Scientist: The nanobody covers a helical surface of the tellurite resistance protein TerB from Xaviernesmea, along with a loop and the target's N-terminal tail.

The target is: MPTSASPQDALVYVMVMVAAADAVMADPELRRIGHIVRSLPVFDDFTDHRLVRAARDCATLLAGPEGLDITLEVVREALPTRLHETAYALGAELAAADGRLRLEEMRLLDMLRERLGLDRLVCAALDRAAIARSRRAPSQTT

The starting nanobody is: QVQLVETGGGLVQPGGSLRLSCTASGFISSKRLATWYRQAPGKQRELVAVILLRRNASNYTDSVRGRFTISRDNTKNMVYLQMNSLKPEDTAVYYCNVSVSESWGQGTQVTVSS

The two are predicted to dock like this:
Amino acid sequence: MPTSASPQDALVYVMVMVAAADAVMADPELRRIGHIVRSLPVFDDFTDHRLVRAARDCATLLAGPEGLDITLEVVREALPTRLHETAYALGAELAAADGRLRLEEMRLLDMLRERLGLDRLVCAALDRAAIARSRRAPSQTT
Amino acid sequence: QVQLVETGGGLVQPGGSLRLSCTASGFISSKRLATWYRQAPGKQRELVAVILLRRNASNYTDSVRGRFTISRDNTKNMVYLQMNSLKPEDTAVYYCNVSVSESWGQGTQVTVSS
Repeated sequence: MPTSASPQDALVYVMVMVAAADAVMADPELRRIGHIVRSLPVFDDFTDHRLVRAARDCATLLAGPEGLDITLEVVREALPTRLHETAYALGAELAAADGRLRLEEMRLLDMLRERLGLDRLVCAALDRAAIARSRRAPSQTT
Repeated sequence: QVQLVETGGGLVQPGGSLRLSCTASGFISSKRLATWYRQAPGKQRELVAVILLRRNASNYTDSVRGRFTISRDNTKNMVYLQMNSLKPEDTAVYYCNVSVSESWGQGTQVTVSS
């Protein structure tokens, strides 16, 4: 059966939007998304082929004149309410991957919070958790 | 029961035009988005076009941008895909979806042959 945008596709769209906030998604970012997809139960039965297609569909949605608004609406429509916090958490985790939140990523996360109707305190906690999880150990050599 | 009905497909020469129509079983005015997908033999279904039904904003896959136009008519409860300057690589079964629905029609075949 052919598929429309699934909840799983929408979660990938969130991660791609955040990873591409600087206009170019590098191989390490795509690899990170792939790692998340393979490690979380929400992506059960989600194949690598499906991931590539979802990423391409997201890039298509984002490239047009109102791309971000359209993509966020697709995400809202495809995600059941019980996955809204999951979507935000994944976006925050990608945004915090290098230990800091850039302005572009913070703006995107705020748009996501508003579009999904999420509580600001919940999102602040998810942001903090993502930053906390991305920290490196104190400098140690070899 | 029929949920979504796609019509308007057919055989056309390269450079020709077709207008696809999609009729949904509910009022499209209560829905937020509509999409057209296509599936060529042996390939996975790909996104063609999307429209926000309440804001009339649209977007397209790169291979059809400038040639295809997605639109809606809330009073007739219809979503359309106007396809101009058709190419052989546009040959596929075309499917519509209103909102993110698990309901699919049978699609409509578009064949562009030289």

What is that surface like?

Colleague: Hydrophobic target residues L61, I70 and V74 lie among acidic E66, D69, E73 and E77. Numbering is sequential along each chain, with no antibody scheme. All complexes here are models, and every outcome is predicted from them rather than measured.

Scientist: In the binder's CDR1, R32 forms a salt bridge with target E77, while N97 in CDR3 grazes target S4. What does R32Q+N97K do?

Colleague: It brings a large predicted loss, with no reliable placement of the binder. Removing the salt bridge may contribute, but so may the new lysine.

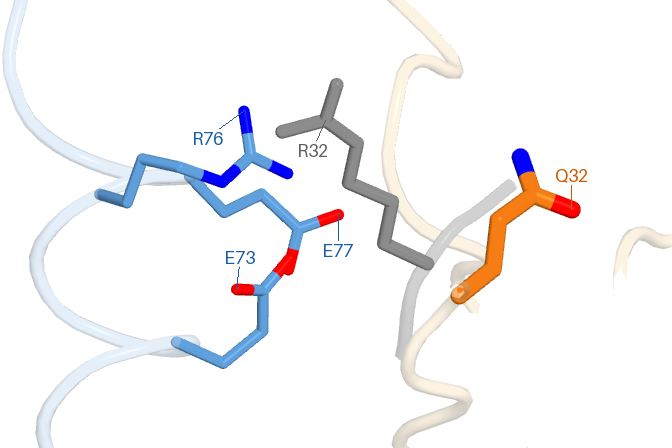
R32Q beside target E73, R76 and E77, with the old side chain gray, the new one orange and target residues blue. Dashes in these pictures mark polar contacts in a single prediction; only those that persist from model to model count as bonds in the text.

Scientist: And S99N+E102P? Binder S99 brushes target E77, and E102 has no consistent partner.

Colleague: Predicted binding is stronger, making this the baseline. N99 packs against E77, and P102 grazes target S4. Asparagine's longer reach may help, though neither mutation is isolated.

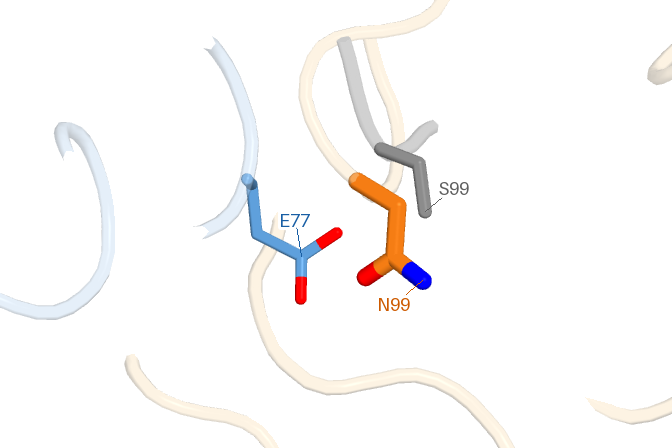
S99N beside target E77.

Scientist: Binder L33 rests on target E73, V74 and E77, and L52 in CDR2 on D69, I70 and E73. How does L33I+L52Q fare?

Colleague: It is predicted to be severely damaging, and no convincing complex emerges. Isoleucine branches closer to the backbone and glutamine is polar, so either could spoil the packing.

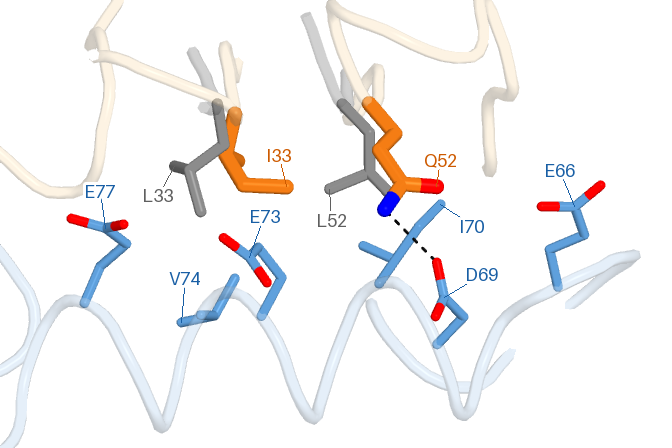
L52Q and L33I with target E66, D69, I70, E73, V74 and E77.

Scientist: What about A57T+S58I in CDR2, where A57 sits against target E66 and S58 skims I70?

Colleague: That is a predicted loss. T57 hydrogen-bonds to E66 and packs against I70, but binder R32 and N59 lose packing with target E73 and A63. The added bulk may shift the binder.

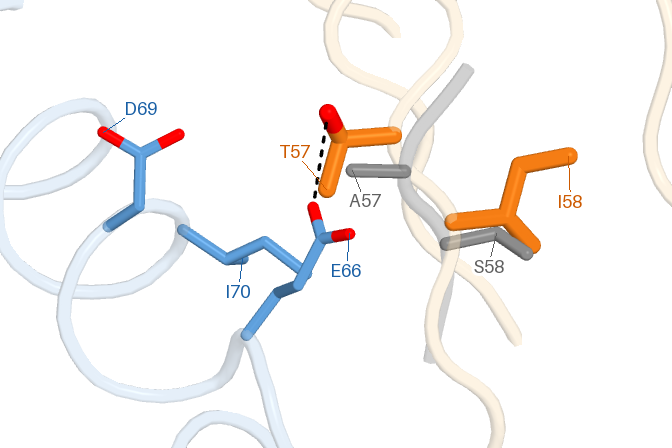
A57T and S58I with target E66, D69 and I70.

Scientist: Binder R55 forms salt bridges with target E66 and D69, and A57 touches E66. What happens with R55F+A57R?

Colleague: Predicted binding is far weaker, with no dependable pose. Phenylalanine cannot form those bridges, and arginine may be too large for position 57.

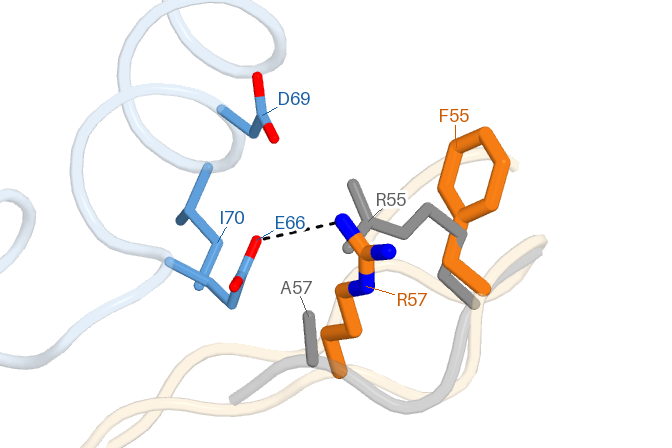
A57R and R55F with target E66, D69 and I70.

Scientist: How about L33M alone, replacing the leucine against target E73, V74 and E77?

Colleague: It is predicted to be damaging. Methionine keeps V74 and E77 but loses E73, and binder N59 leaves target A63. Leucine's shape seems to matter beyond its hydrophobicity.

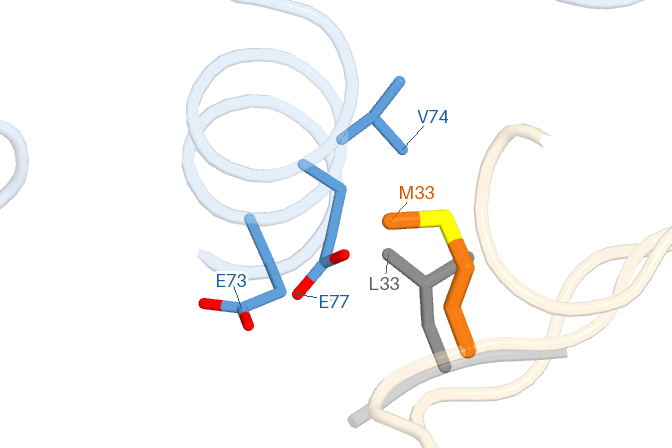
L33M with target E73, V74 and E77.

Scientist: Consider R55K+V100N+S101T. R55 pairs with target E66 and D69, V100 lies against A5, E77 and A78, and the S101 backbone hydrogen-bonds to S4.

Colleague: This mutant gives a predicted gain and becomes the baseline. K55 keeps the D69 bridge, T101 only brushes S4, and N100 hydrogen-bonds to the backbone of A5. An amide plausibly suits the tail's exposed backbone, although the three mutations cannot be separated.

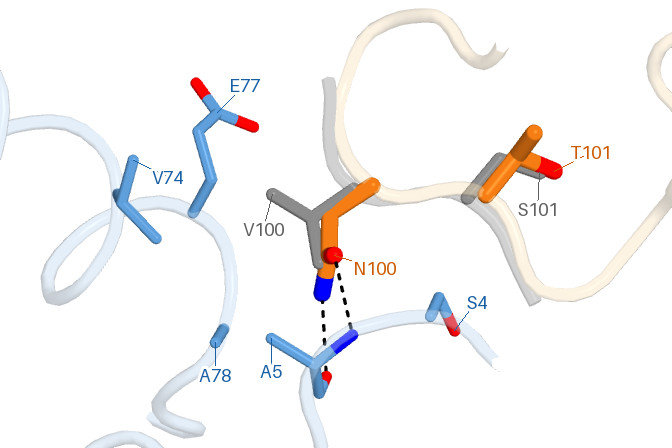
V100N and S101T with target S4, A5, V74, E77 and A78.

Scientist: With K55 paired to target D69 and N100 bonded to target A5, what does K55H+N100K do?

Colleague: The predicted loss is large, and the binder's placement becomes uncertain. Mostly neutral histidine probably replaces lysine poorly, while lysine at 100 may be too long to keep the backbone bond.

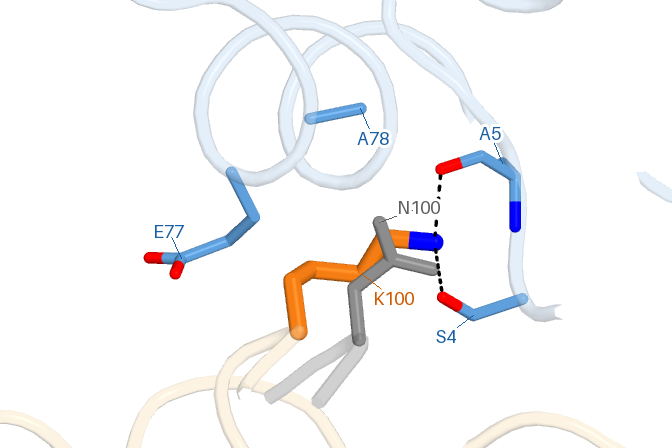
N100K with target S4, A5, E77 and A78.

Scientist: Binder T101 and P102 both touch target S4 only lightly. What about T101N+P102Y?

Colleague: Predicted binding is weaker. Neither new residue keeps a steady contact. In the binder's framework, R45 gains packing with target T3 but loses a salt bridge to D57, and W104 loses a hydrogen bond to target P2. A change in CDR3 shape may be disturbing these neighbors.

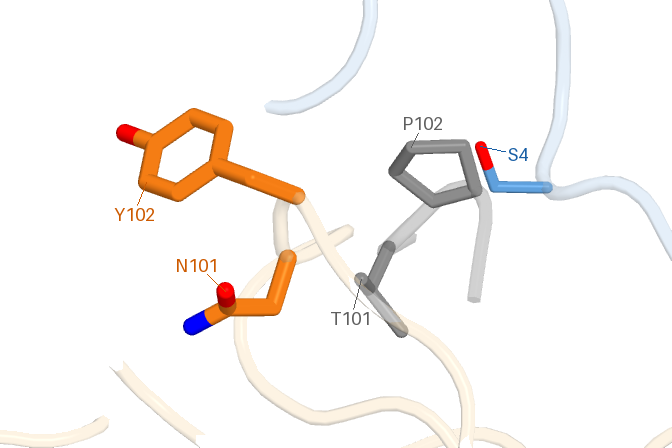
T101N and P102Y with target S4.

Scientist: And V50M+N99H? V50 sits on target L61 and I70, while N99 now just grazes E77.

Colleague: That pair is predicted to be very damaging, leaving no trustworthy pose. Methionine may overfill the space on the hydrophobic patch, though histidine could also be responsible.

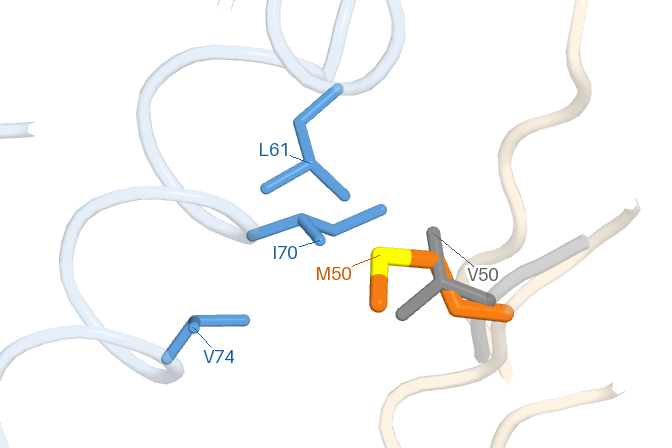
V50M with target L61, I70 and V74.

Scientist: What does R32P do, given the arginine's salt bridge to target E77?

Colleague: It produces a predicted loss. Proline packs against target E73 and E77 but cannot pair with their charges. The missing bridge is a likely cause, perhaps along with a stiffer backbone.

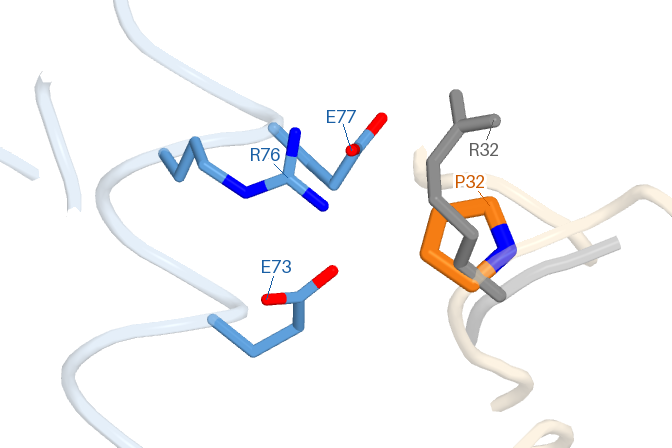
R32P with target E73, R76 and E77.

Scientist: How does P102Q fare, where the proline skims target S4?

Colleague: It is predicted to be advantageous and joins the baseline. Glutamine also only skims S4, but binder W104 gains a hydrogen bond to that serine. The benefit may be indirect, through a less constrained loop.

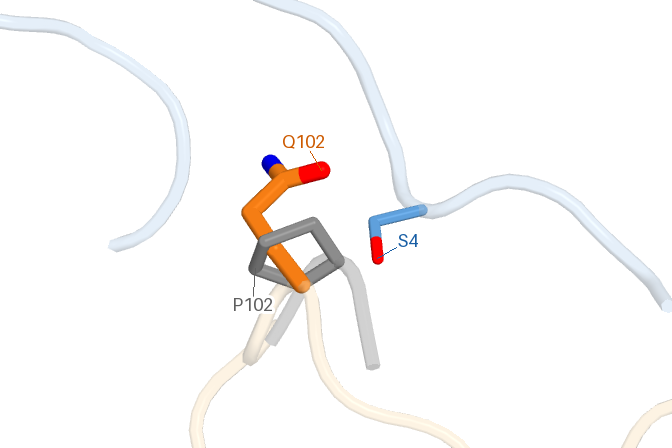
P102Q beside target S4.

Scientist: Take I28L+N100G+Q102P. I28 has no stable contact, N100 bonds to target A5 and touches E77, and Q102 brushes S4.

Colleague: Predicted binding is much weaker, without a credible pose. Glycine removes the amide, and proline reverses the previous gain. Earlier baselines accommodate P102, so it probably isn't the whole cause.

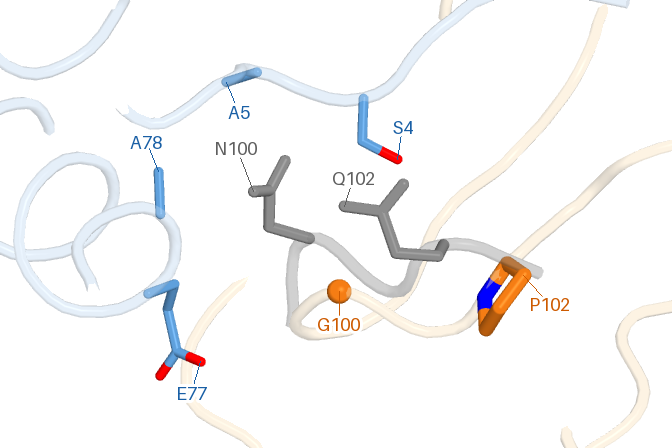
N100G and Q102P laid onto the earlier design's pose, with target S4, A5, E77 and A78.

Scientist: What about R32K+N100Y? R32 now bridges target E73 and E77, and N100 holds the backbone of A5.

Colleague: The result is a predicted loss. K32 bridges only E77. Y100 packs against target A5 and V74 without the hydrogen bond, and binder T101 and W104 each lose a bond to the tail. The new packing apparently cannot replace those polar contacts.

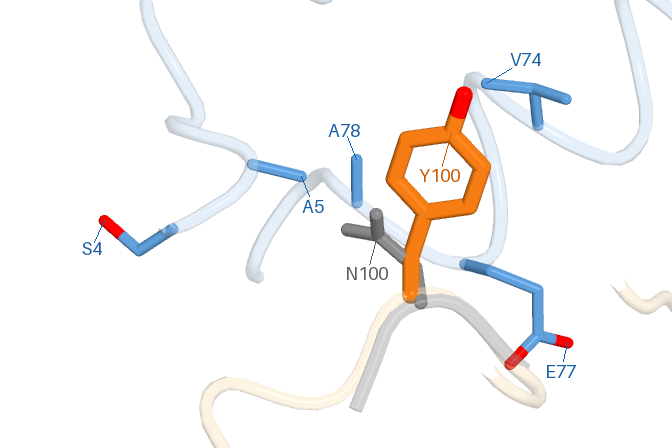
N100Y with target S4, A5, V74, E77 and A78.

Scientist: And S58V+N59S? S58 grazes target I70, while N59 hydrogen-bonds to the backbone at L61 and A63.

Colleague: Predicted binding is stronger, so both enter the baseline. S59 bonds to the target backbone at L61 and G64, V58 lightly touches G64, P65 and I70, and binder R54 gains a salt bridge to target D69. The smaller serine may let CDR2 settle better, although valine could contribute.

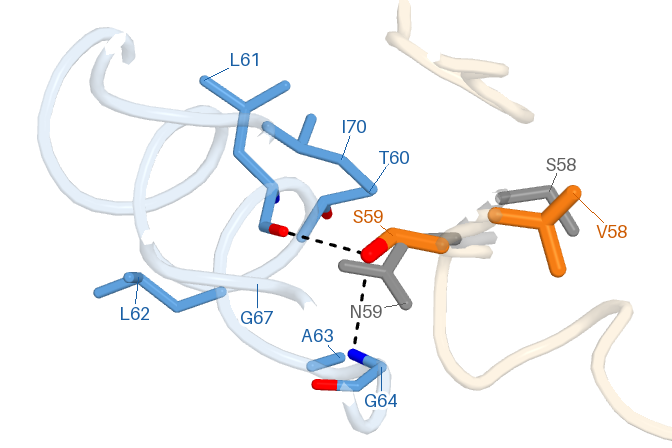
N59S and S58V with target T60, L61, L62, A63, G64, G67 and I70.

Scientist: Which design is best overall?

Colleague: That mutant, with a large predicted gain over the start. It carries R55K+S58V+N59S+S99N+V100N+S101T+E102Q.

Its sequence is: QVQLVETGGGLVQPGGSLRLSCTASGFISSKRLATWYRQAPGKQRELVAVILLRKNAVSYTDSVRGRFTISRDNTKNMVYLQMNSLKPEDTAVYYCNVNNTQSWGQGTQVTVSS

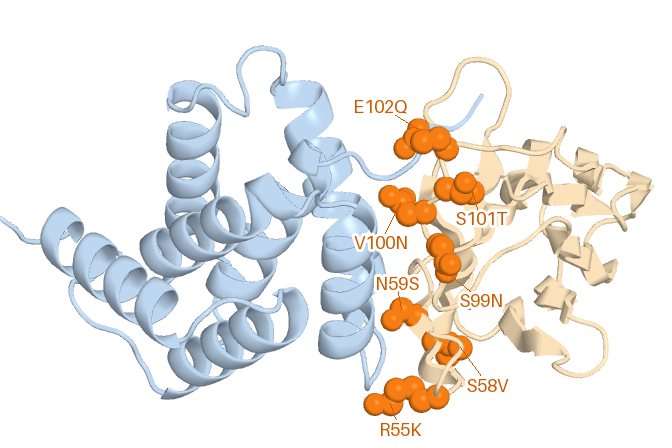
The whole final complex, with the target pale blue, the binder pale orange and side chains that differ from the start as orange spheres.

Scientist: So what does this target want from a binder?

Colleague: The predictions favor closely fitting aliphatic residues, binder L33, L47, V50 and L52, over target L61, I70 and V74. Around them they favor positive charges, with binder R32 facing E73 and E77, R54 and K55 facing the E66 and D69 patch, and R45 facing D57. Short polar side chains, binder S59 and N100, bond to the target's backbone, while binder W104 lies along the tail, and glutamine is preferred over proline at 102.

They disfavor removing the charge at binder 32 or 55, reshaping the leucines at 33 and 52, enlarging 50 or 57, and putting glycine or a large residue at 100. Only L33M, R32P and P102Q appear alone, so the other preferences are less certain.